Editing a minibinder against Sutterella ZapD

The starting design is a 92-residue helical minibinder that rests against strands and neighbouring loops of its target, the cell division protein ZapD from Sutterella.

Starting design: GDDEDDEDDEDEERRRRNRARALELLEQAIEVLRDDDLSDEERVERMVALFRQFAEIVGELERKFFFSFADDDITFEELISALERIRAAVAR

Target: MSTAEHLLYEFPCNEKIRTYLRLEALFQRFDWFCEQTSAIAHQAGISALFDLLDATARSDLRHELIQELERQRQRLIAKNASADPDMAAHLAEIGAAIQAVSDSVGRTTQSVRENQWLQIIRTRQSIAGGTCEFDLPQMHLWMNTAPEIRRRELQSYVSTLEPIRTGTMLLLRIFRANSHCQSLTAVNGTYQFSMNRNQNCALVQIWLPADSTVVPEVSANKYMLWIRFSRPDENHKLHLARTEEIPFRLGLCTPS

A model of the two together, with the target as the first chain:
Amino acid sequence: MSTAEHLLYEFPCNEKIRTYLRLEALFQRFDWFCEQTSAIAHQAGISALFDLLDATARSDLRHELIQELERQRQRLIAKNASADPDMAAHLAEIGAAIQAVSDSVGRTTQSVRENQWLQIIRTRQSIAGGTCEFDLPQMHLWMNTAPEIRRRELQSYVSTLEPIRTGTMLLLRIFRANSHCQSLTAVNGTYQFSMNRNQNCALVQIWLPADSTVVPEVSANKYMLWIRFSRPDENHKLHLARTEEIPFRLGLCTPS
Amino acid sequence: GDDEDDEDDEDEERRRRNRARALELLEQAIEVLRDDDLSDEERVERMVALFRQFAEIVGELERKFFFSFADDDITFEELISALERIRAAVAR
Repeated sequence: MSTAEHLLYEFPCNEKIRTYLRLEALFQRFDWFCEQTSAIAHQAGISALFDLLDATARSDLRHELIQELERQRQRLIAKNASADPDMAAHLAEIGAAIQAVSDSVGRTTQSVRENQWLQIIRTRQSIAGGTCEFDLPQMHLWMNTAPEIRRRELQSYVSTLEPIRTGTMLLLRIFRANSHCQSLTAVNGTYQFSMNRNQNCALVQIWLPADSTVVPEVSANKYMLWIRFSRPDENHKLHLARTEEIPFRLGLCTPS
Repeated sequence: GDDEDDEDDEDEERRRRNRARALELLEQAIEVLRDDDLSDEERVERMVALFRQFAEIVGELERKFFFSFADDDITFEELISALERIRAAVAR
């Protein structure tokens, strides 16, 4: 995670991890809006809910989460069953997440997706200004409801996704806990890192000083990382930092 | 004039040399990936070494190359196909 002295950038090594990182960002955004008291923030929370519903719409997501959680459980068992006094708690946490996702299989978010009030909002949001009080007076009424009531409703809508949230967050925590870090220097604005075929990299971490002006981008596959560093100009156009040496720290997050 | 014309000629000559070198490096990377006498680890190490040289010379084409390798499940055959597509684009 970013610190006062360093800024962390994270990149997925595959499509599964990409989905998990997107879900984490979307849940964090929803939570932040939900925690506010202003009606406008809670309206933005509804938009964040729609993004979560879209990102979780794949029918195979729950089965993929179960498979990955089970894989991590087995890796933890194989790694060190007898020496870790916290092993039972870690296995129980993974087991509980698997159970919660499993219990949600076949149960869809369809009641939330078919909610007529939410459908009306979603339709009106496609029009600029479409949720103004004269076009949607029901929204005006809702925005003037007590903040605690609005928050409870938002939490109720997202609660159908709680097993997905818990499973996703647990997986990302496991991957980030097993980061193999090294200090490197990019020359001519890029760095190519040869990956060992025995490494099962899930997540790439790039640490830069908090005052750094470069932005990293990563292409990753099982053979190689290609990292490029670019600098935005005053119009936010990115230019590859071709003439620079850029020190950075690389973390390769593998399953434990 | 003539100085501006000479500078334009030198820039065009440099682009031609960089293009020719990029094509040579792409051909070498493809040949390494096809070499059945090399272990998988040797193919990857030699390919990465070639890509480091490629990165030194490829300005606008670096972006095409960058996006061609973002696939965890990519095989050597698929990688060869991606490199062949980039080679064809560079040759144009």

Binder helix 2 lies along target Q192, S194 and M224, helix 3 covers target W226 and R228, and helix 4 reaches target Y223. All structures and outcomes here come from computation, not from experiment. Each step edits the baseline, meaning the best binder so far.

Step 1. Binder E45, in helix 2, hydrogen-bonds to target S194. Is E45->L affinity-enhancing, affinity-reducing or affinity-neutral? Result: Affinity-reducing, by prediction. No reliable bound arrangement emerges, plausibly because leucine cannot supply the side-chain hydrogen bond.

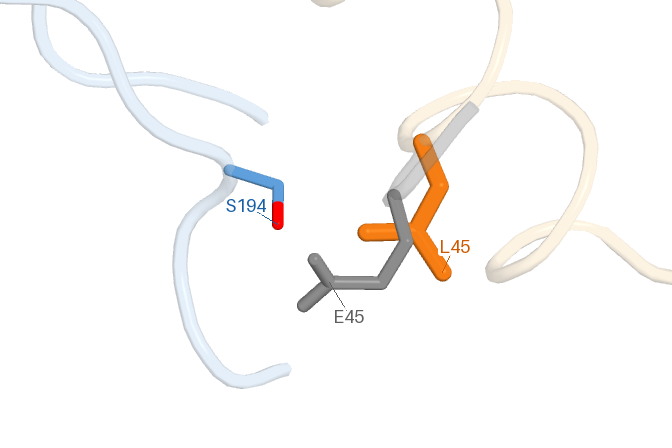
E45->L beside target S194, with the old side chain gray, the new one orange and target residues blue. The close-ups each come from a single predicted structure, whose polar contacts are dashed; a bond that most other predictions lack is treated as absent in the text.

Step 2. Binder V48 (helix 2) rests on target Q192, S194 and M224, E56 (loop) grazes target N188, and E62 (helix 3) bonds with target W226 and R228. Which way does binding move with V48->K, E56->A and E62->Q together? Result: Downward, as modelled. The complex is uncertain. Burying a lysine or losing the charge at 62 could be responsible, but the edits are not separated.

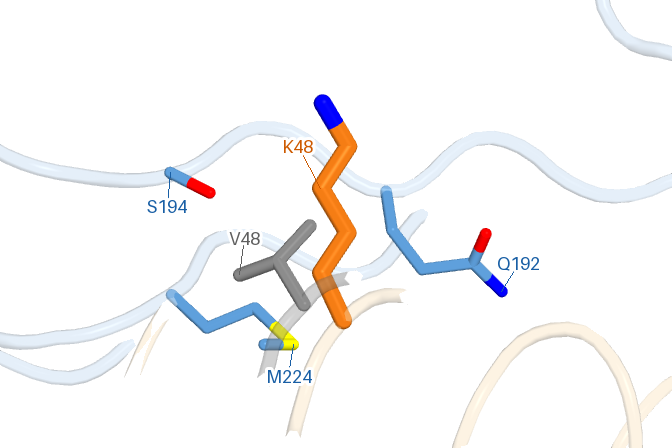
V48->K with target Q192, S194 and M224.

Step 3. Binder E62 hydrogen-bonds to target W226 and forms a salt bridge with R228. Does E62->L tend to improve or spoil binding? Result: It is predicted to spoil it. The binder finds no dependable placement, probably because leucine can make neither polar interaction.

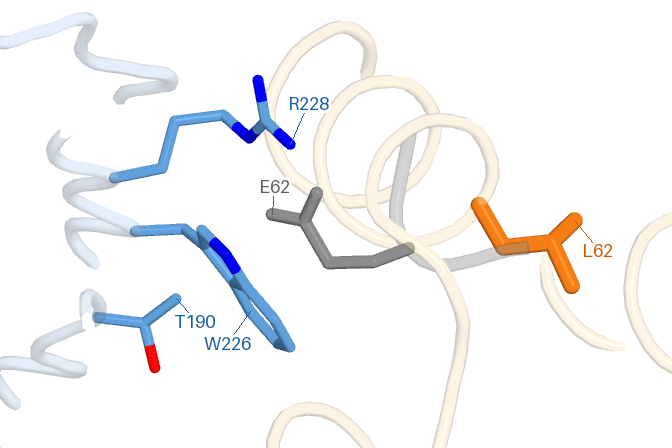
E62->L laid onto the earlier pose, with target T190, W226 and R228.

Step 4. The same glutamate also packs against target W226 and R228. What happens to affinity with E62->W? Result: Predicted affinity falls. The binding mode is unresolved, which suggests that a large aromatic surface cannot stand in for the carboxylate.

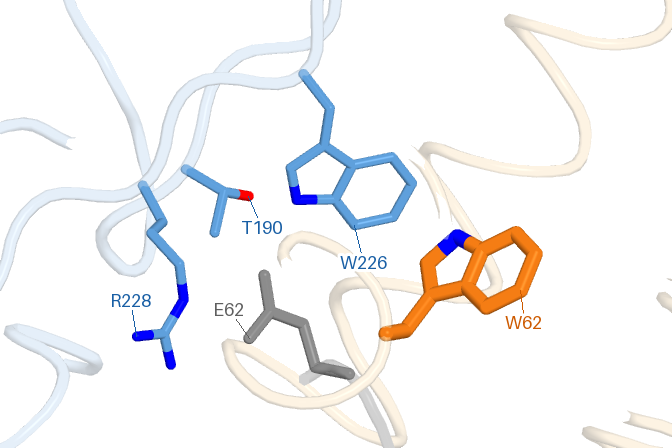
E62->W laid onto the earlier pose, with target T190, W226 and R228.

Step 5. Binder F66, in helix 3, nestles among target E217, V218, S219, W226 and R228. Would F66->N bind any differently from the baseline? Result: Yes, more weakly in the model. No trustworthy complex appears. Small, polar asparagine likely leaves the ring's space unfilled.

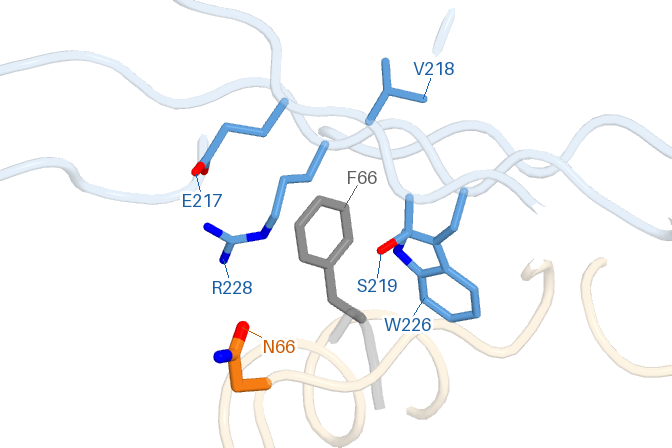
F66->N laid onto the earlier pose, with target E217, V218, S219, W226 and R228.

Step 6. Binder D72, in the loop after helix 3, touches target N14. How would you categorise D72->M? Result: Affinity-enhancing, by prediction, and it joins the baseline. Methionine lies against target C13, A220, N221 and K222. Its longer, flexible, uncharged side chain seems suited to spanning these two target loops.

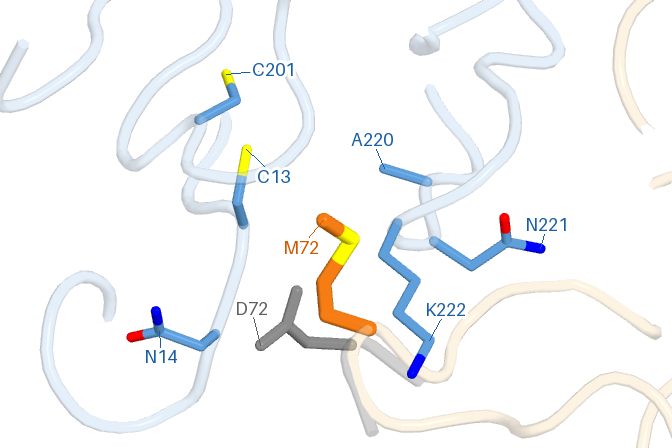
D72->M with target C13, N14, A220, N221 and K222.

Step 7. Binder E56, in the loop after helix 2, only brushes target N188. Which way does binding move with E56->A alone? Result: Sharply upward, as modelled, and the edit is kept. Alanine also just brushes N188, so local contacts do not explain the gain. Elsewhere, binder F51 meets target Q192, binder L61 meets target W226, and binder R63 pairs with target E217, while binder R52, A55 and E62 lose some packing. Removing the charged side chain may let the binder settle differently. Step 2 included this edit, showing how a group can hide a useful change.

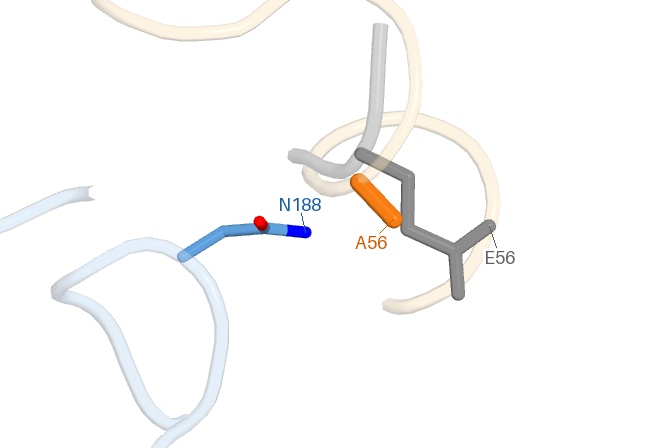
E56->A with target N188.

Step 8. Binder V48 sits on target Q192, S194 and M224, E60 (helix 3) leans on target L240, and E73's predecessor D73 (loop) skims target K222. Do V48->F, E60->I and D73->E together improve or spoil binding? Result: They are predicted to spoil it badly. The binder cannot be placed reliably. Crowding at 48 is a reasonable suspect, though the other edits may contribute.

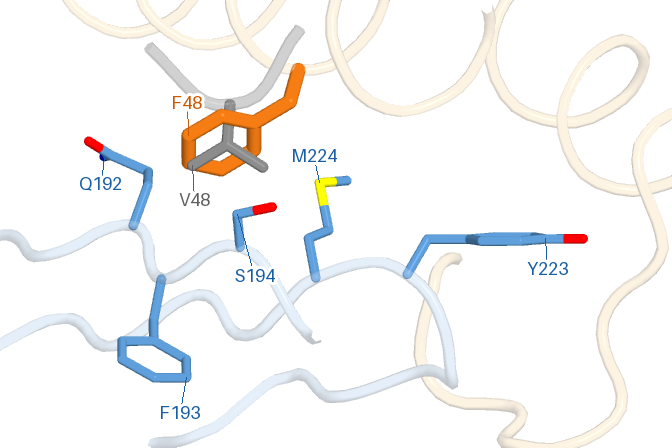
V48->F with target Q192, F193, S194, Y223 and M224.

Step 9. In the binder's loop, A55 grazes target T190 and Q192 while I57 has no lasting contact, and F67 (helix 3) skims target E217 and S219. What happens to affinity with A55->P, I57->D and F67->R? Result: Predicted affinity rises, and all three are carried forward. Binder D57 forms a salt bridge with target R242, whereas P55 and R67 hardly reach the target. Binder M47, R52 and F54 gain contacts as L61, F66 and F69 lose some. The charge pair and a proline-stiffened loop may both help, but neither is tested alone.

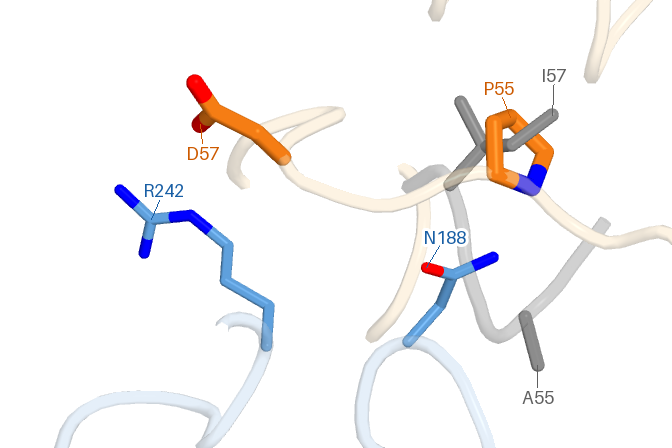
A55->P and I57->D with target N188 and R242, the old binder laid onto the new pose.

Step 10. Binder V48 now fits against target Q192, F193 and S194. Would V48->Y bind any differently? Result: Yes, far more weakly in the model. No convincing arrangement is found. Together with the lysine and phenylalanine variants, this suggests that helix 2 lies too close to the target strand for a large side chain.

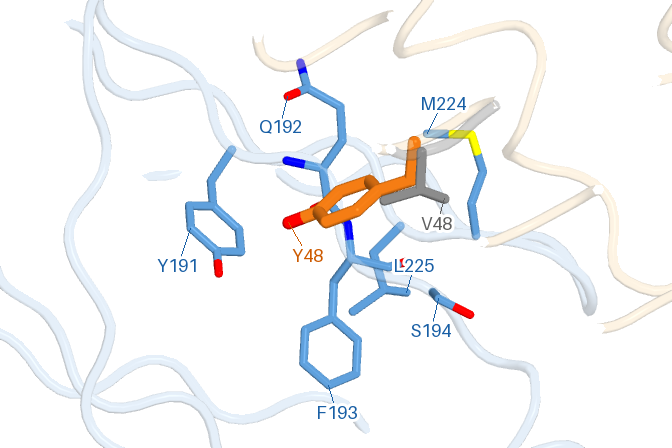
V48->Y laid onto the earlier pose, with target Q192, F193, S194 and M224.

Step 11. Binder A56 now contacts target N188, F65 (helix 3) rests on target W226, and A70 (loop) brushes target S219 and A220. How would you categorise A56->G, F65->A and A70->E together? Result: Affinity-reducing, by prediction. Binder G56 only grazes target N188 and R242, A65 still touches target W226, and E70 stays peripheral. A looser loop or the missing ring could account for the loss.

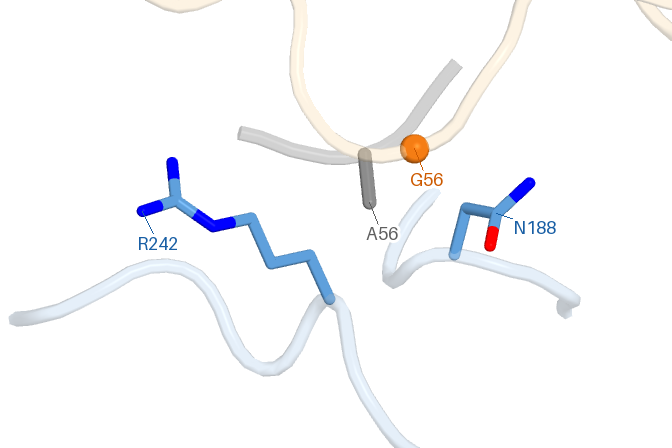
A56->G with target N188 and R242.

Step 12. Binder E41, in helix 2, lies against target N196 and shares a backbone hydrogen bond with it. Which way does binding move with E41->D? Result: Downward, as modelled. Aspartate keeps both interactions, while binder I74 loses a backbone hydrogen bond to target K222. The local contacts offer no clear explanation.

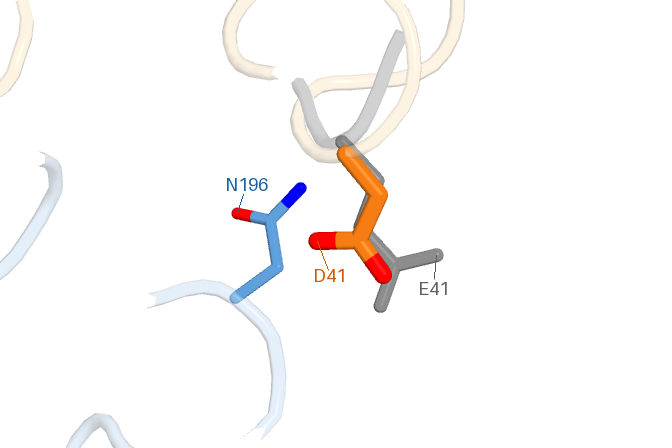
E41->D with target N196.

Step 13. Binder E62 now tucks against target T190, R228 and L240, retaining its polar bonds to W226 and R228. Does E62->W improve or spoil binding on this baseline? Result: It is predicted to spoil it severely. As in step 4, the complex is unresolved. Tryptophan removes the charge pair and probably crowds the site.

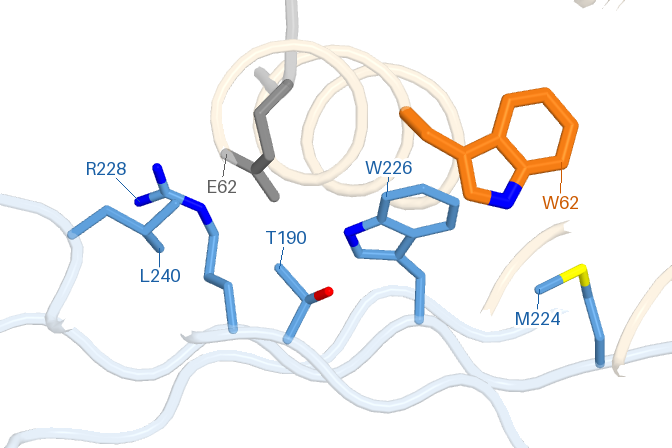
E62->W laid onto the earlier pose, with target T190, W226, R228 and L240.

Step 14. Binder F66 still sits among target E217, V218, S219, W226 and R228, with a backbone hydrogen bond to S219. What happens to affinity with F66->P? Result: Predicted affinity falls steeply. Proline merely skims target S219, and binder M47 and E62 lose packing. As with asparagine, the absent ring is a likely cause, and proline may also distort helix 3.

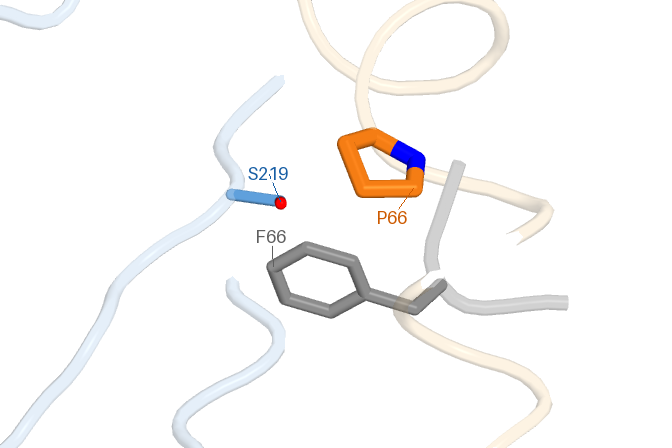
F66->P with target S219, the old binder laid onto the new pose.

Step 15. Binder loop residue F54 leans on target W226 and makes a backbone hydrogen bond to N188. Would F54->Y bind any differently? Result: Yes, much more weakly in the model. Tyrosine keeps the W226 contact but loses the hydrogen bond. Binder E62 slips off target T190 and L240, binder F69 loses its backbone bond with target A220, and binder R14 approaches the similarly positive target R242. Accommodating the added hydroxyl seems to shift the wider interface.

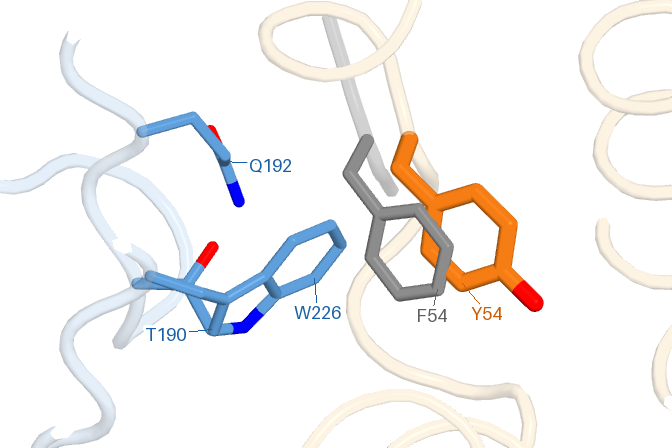
F54->Y with target T190, Q192 and W226.

Step 16. Binder V44 (helix 2) and F76 (helix 4) both press on target Y223, while binder M72 now lies against target C13 and N14. How would you categorise V44->L, M72->V and F76->V together? Result: Strongly affinity-reducing, by prediction. No credible placement remains. Shorter side chains at 72 and 76 may leave gaps, and leucine may crowd 44, but their separate effects are unknown.

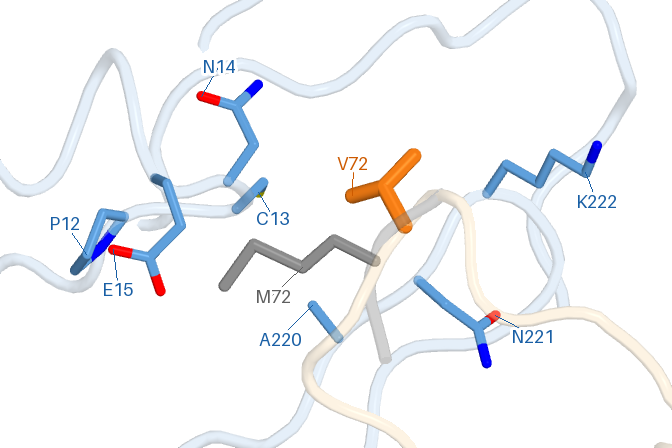
M72->V with target C13, N14, A220, N221 and K222.

Step 17. Binder E62 reaches target T190, W226, R228 and L240. Which way does binding move with E62->D? Result: Far downward, as modelled. Aspartate retains the salt bridge with target R228 but gives up the W226 hydrogen bond and the packing, and binder R52 and F54 also lose contacts. Gains at binder V44, F69 and A70 do not compensate. The position apparently needs glutamate's reach as well as its charge.

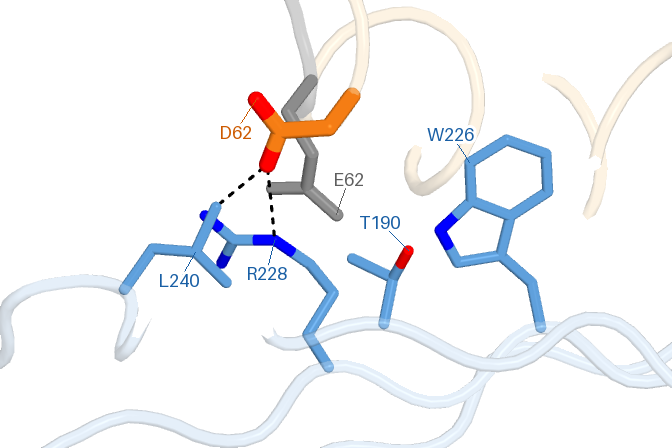
E62->D with target T190, W226, R228 and L240.

The best design overall comes from step 9 and carries A55->P, E56->A, I57->D, F67->R and D72->M. It is predicted to bind far better than the start, with a confidently modelled interface.

Final design: GDDEDDEDDEDEERRRRNRARALELLEQAIEVLRDDDLSDEERVERMVALFRQFPADVGELERKFFRSFADMDITFEELISALERIRAAVAR

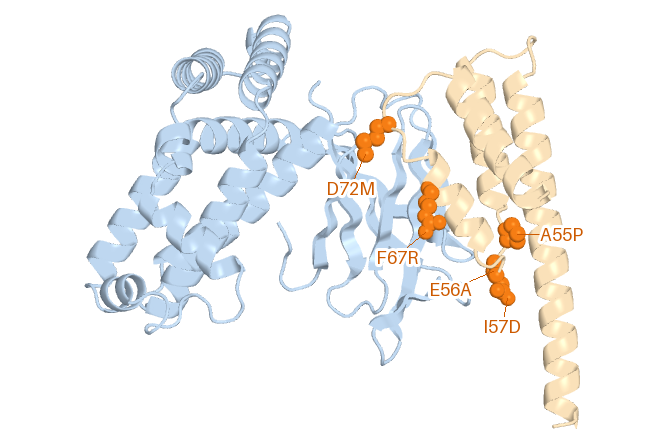
The whole final complex, with the target pale blue, the binder pale orange and side chains that differ from the start as orange spheres.

The predictions favor a binder that surrounds target W226 with aromatic rings, supplied here by F51, F54, F65, F66 and F69. Single edits support phenylalanine at binder positions 54 and 66. Beside this cluster, they favor glutamate at 62, long enough to bond with both target W226 and R228. Along helix 2, they favor compact valine at 48 and glutamate at 41 and 45, facing target S194 and N196. Hydrophobic binder residues V44, I74, F76 and L79 cover target Y223, though none is tested individually.

In the binder's loops, the predictions favor alanine at 56 and methionine at 72. Aspartate at 57, opposite target R242, is supported only in company with binder P55 and R67. They argue against bulk at 48, leucine at 45, removing the ring at 66 and uncharged replacements at 62. Even conservative edits, such as F54->Y, E41->D and E62->D, are expected to weaken binding.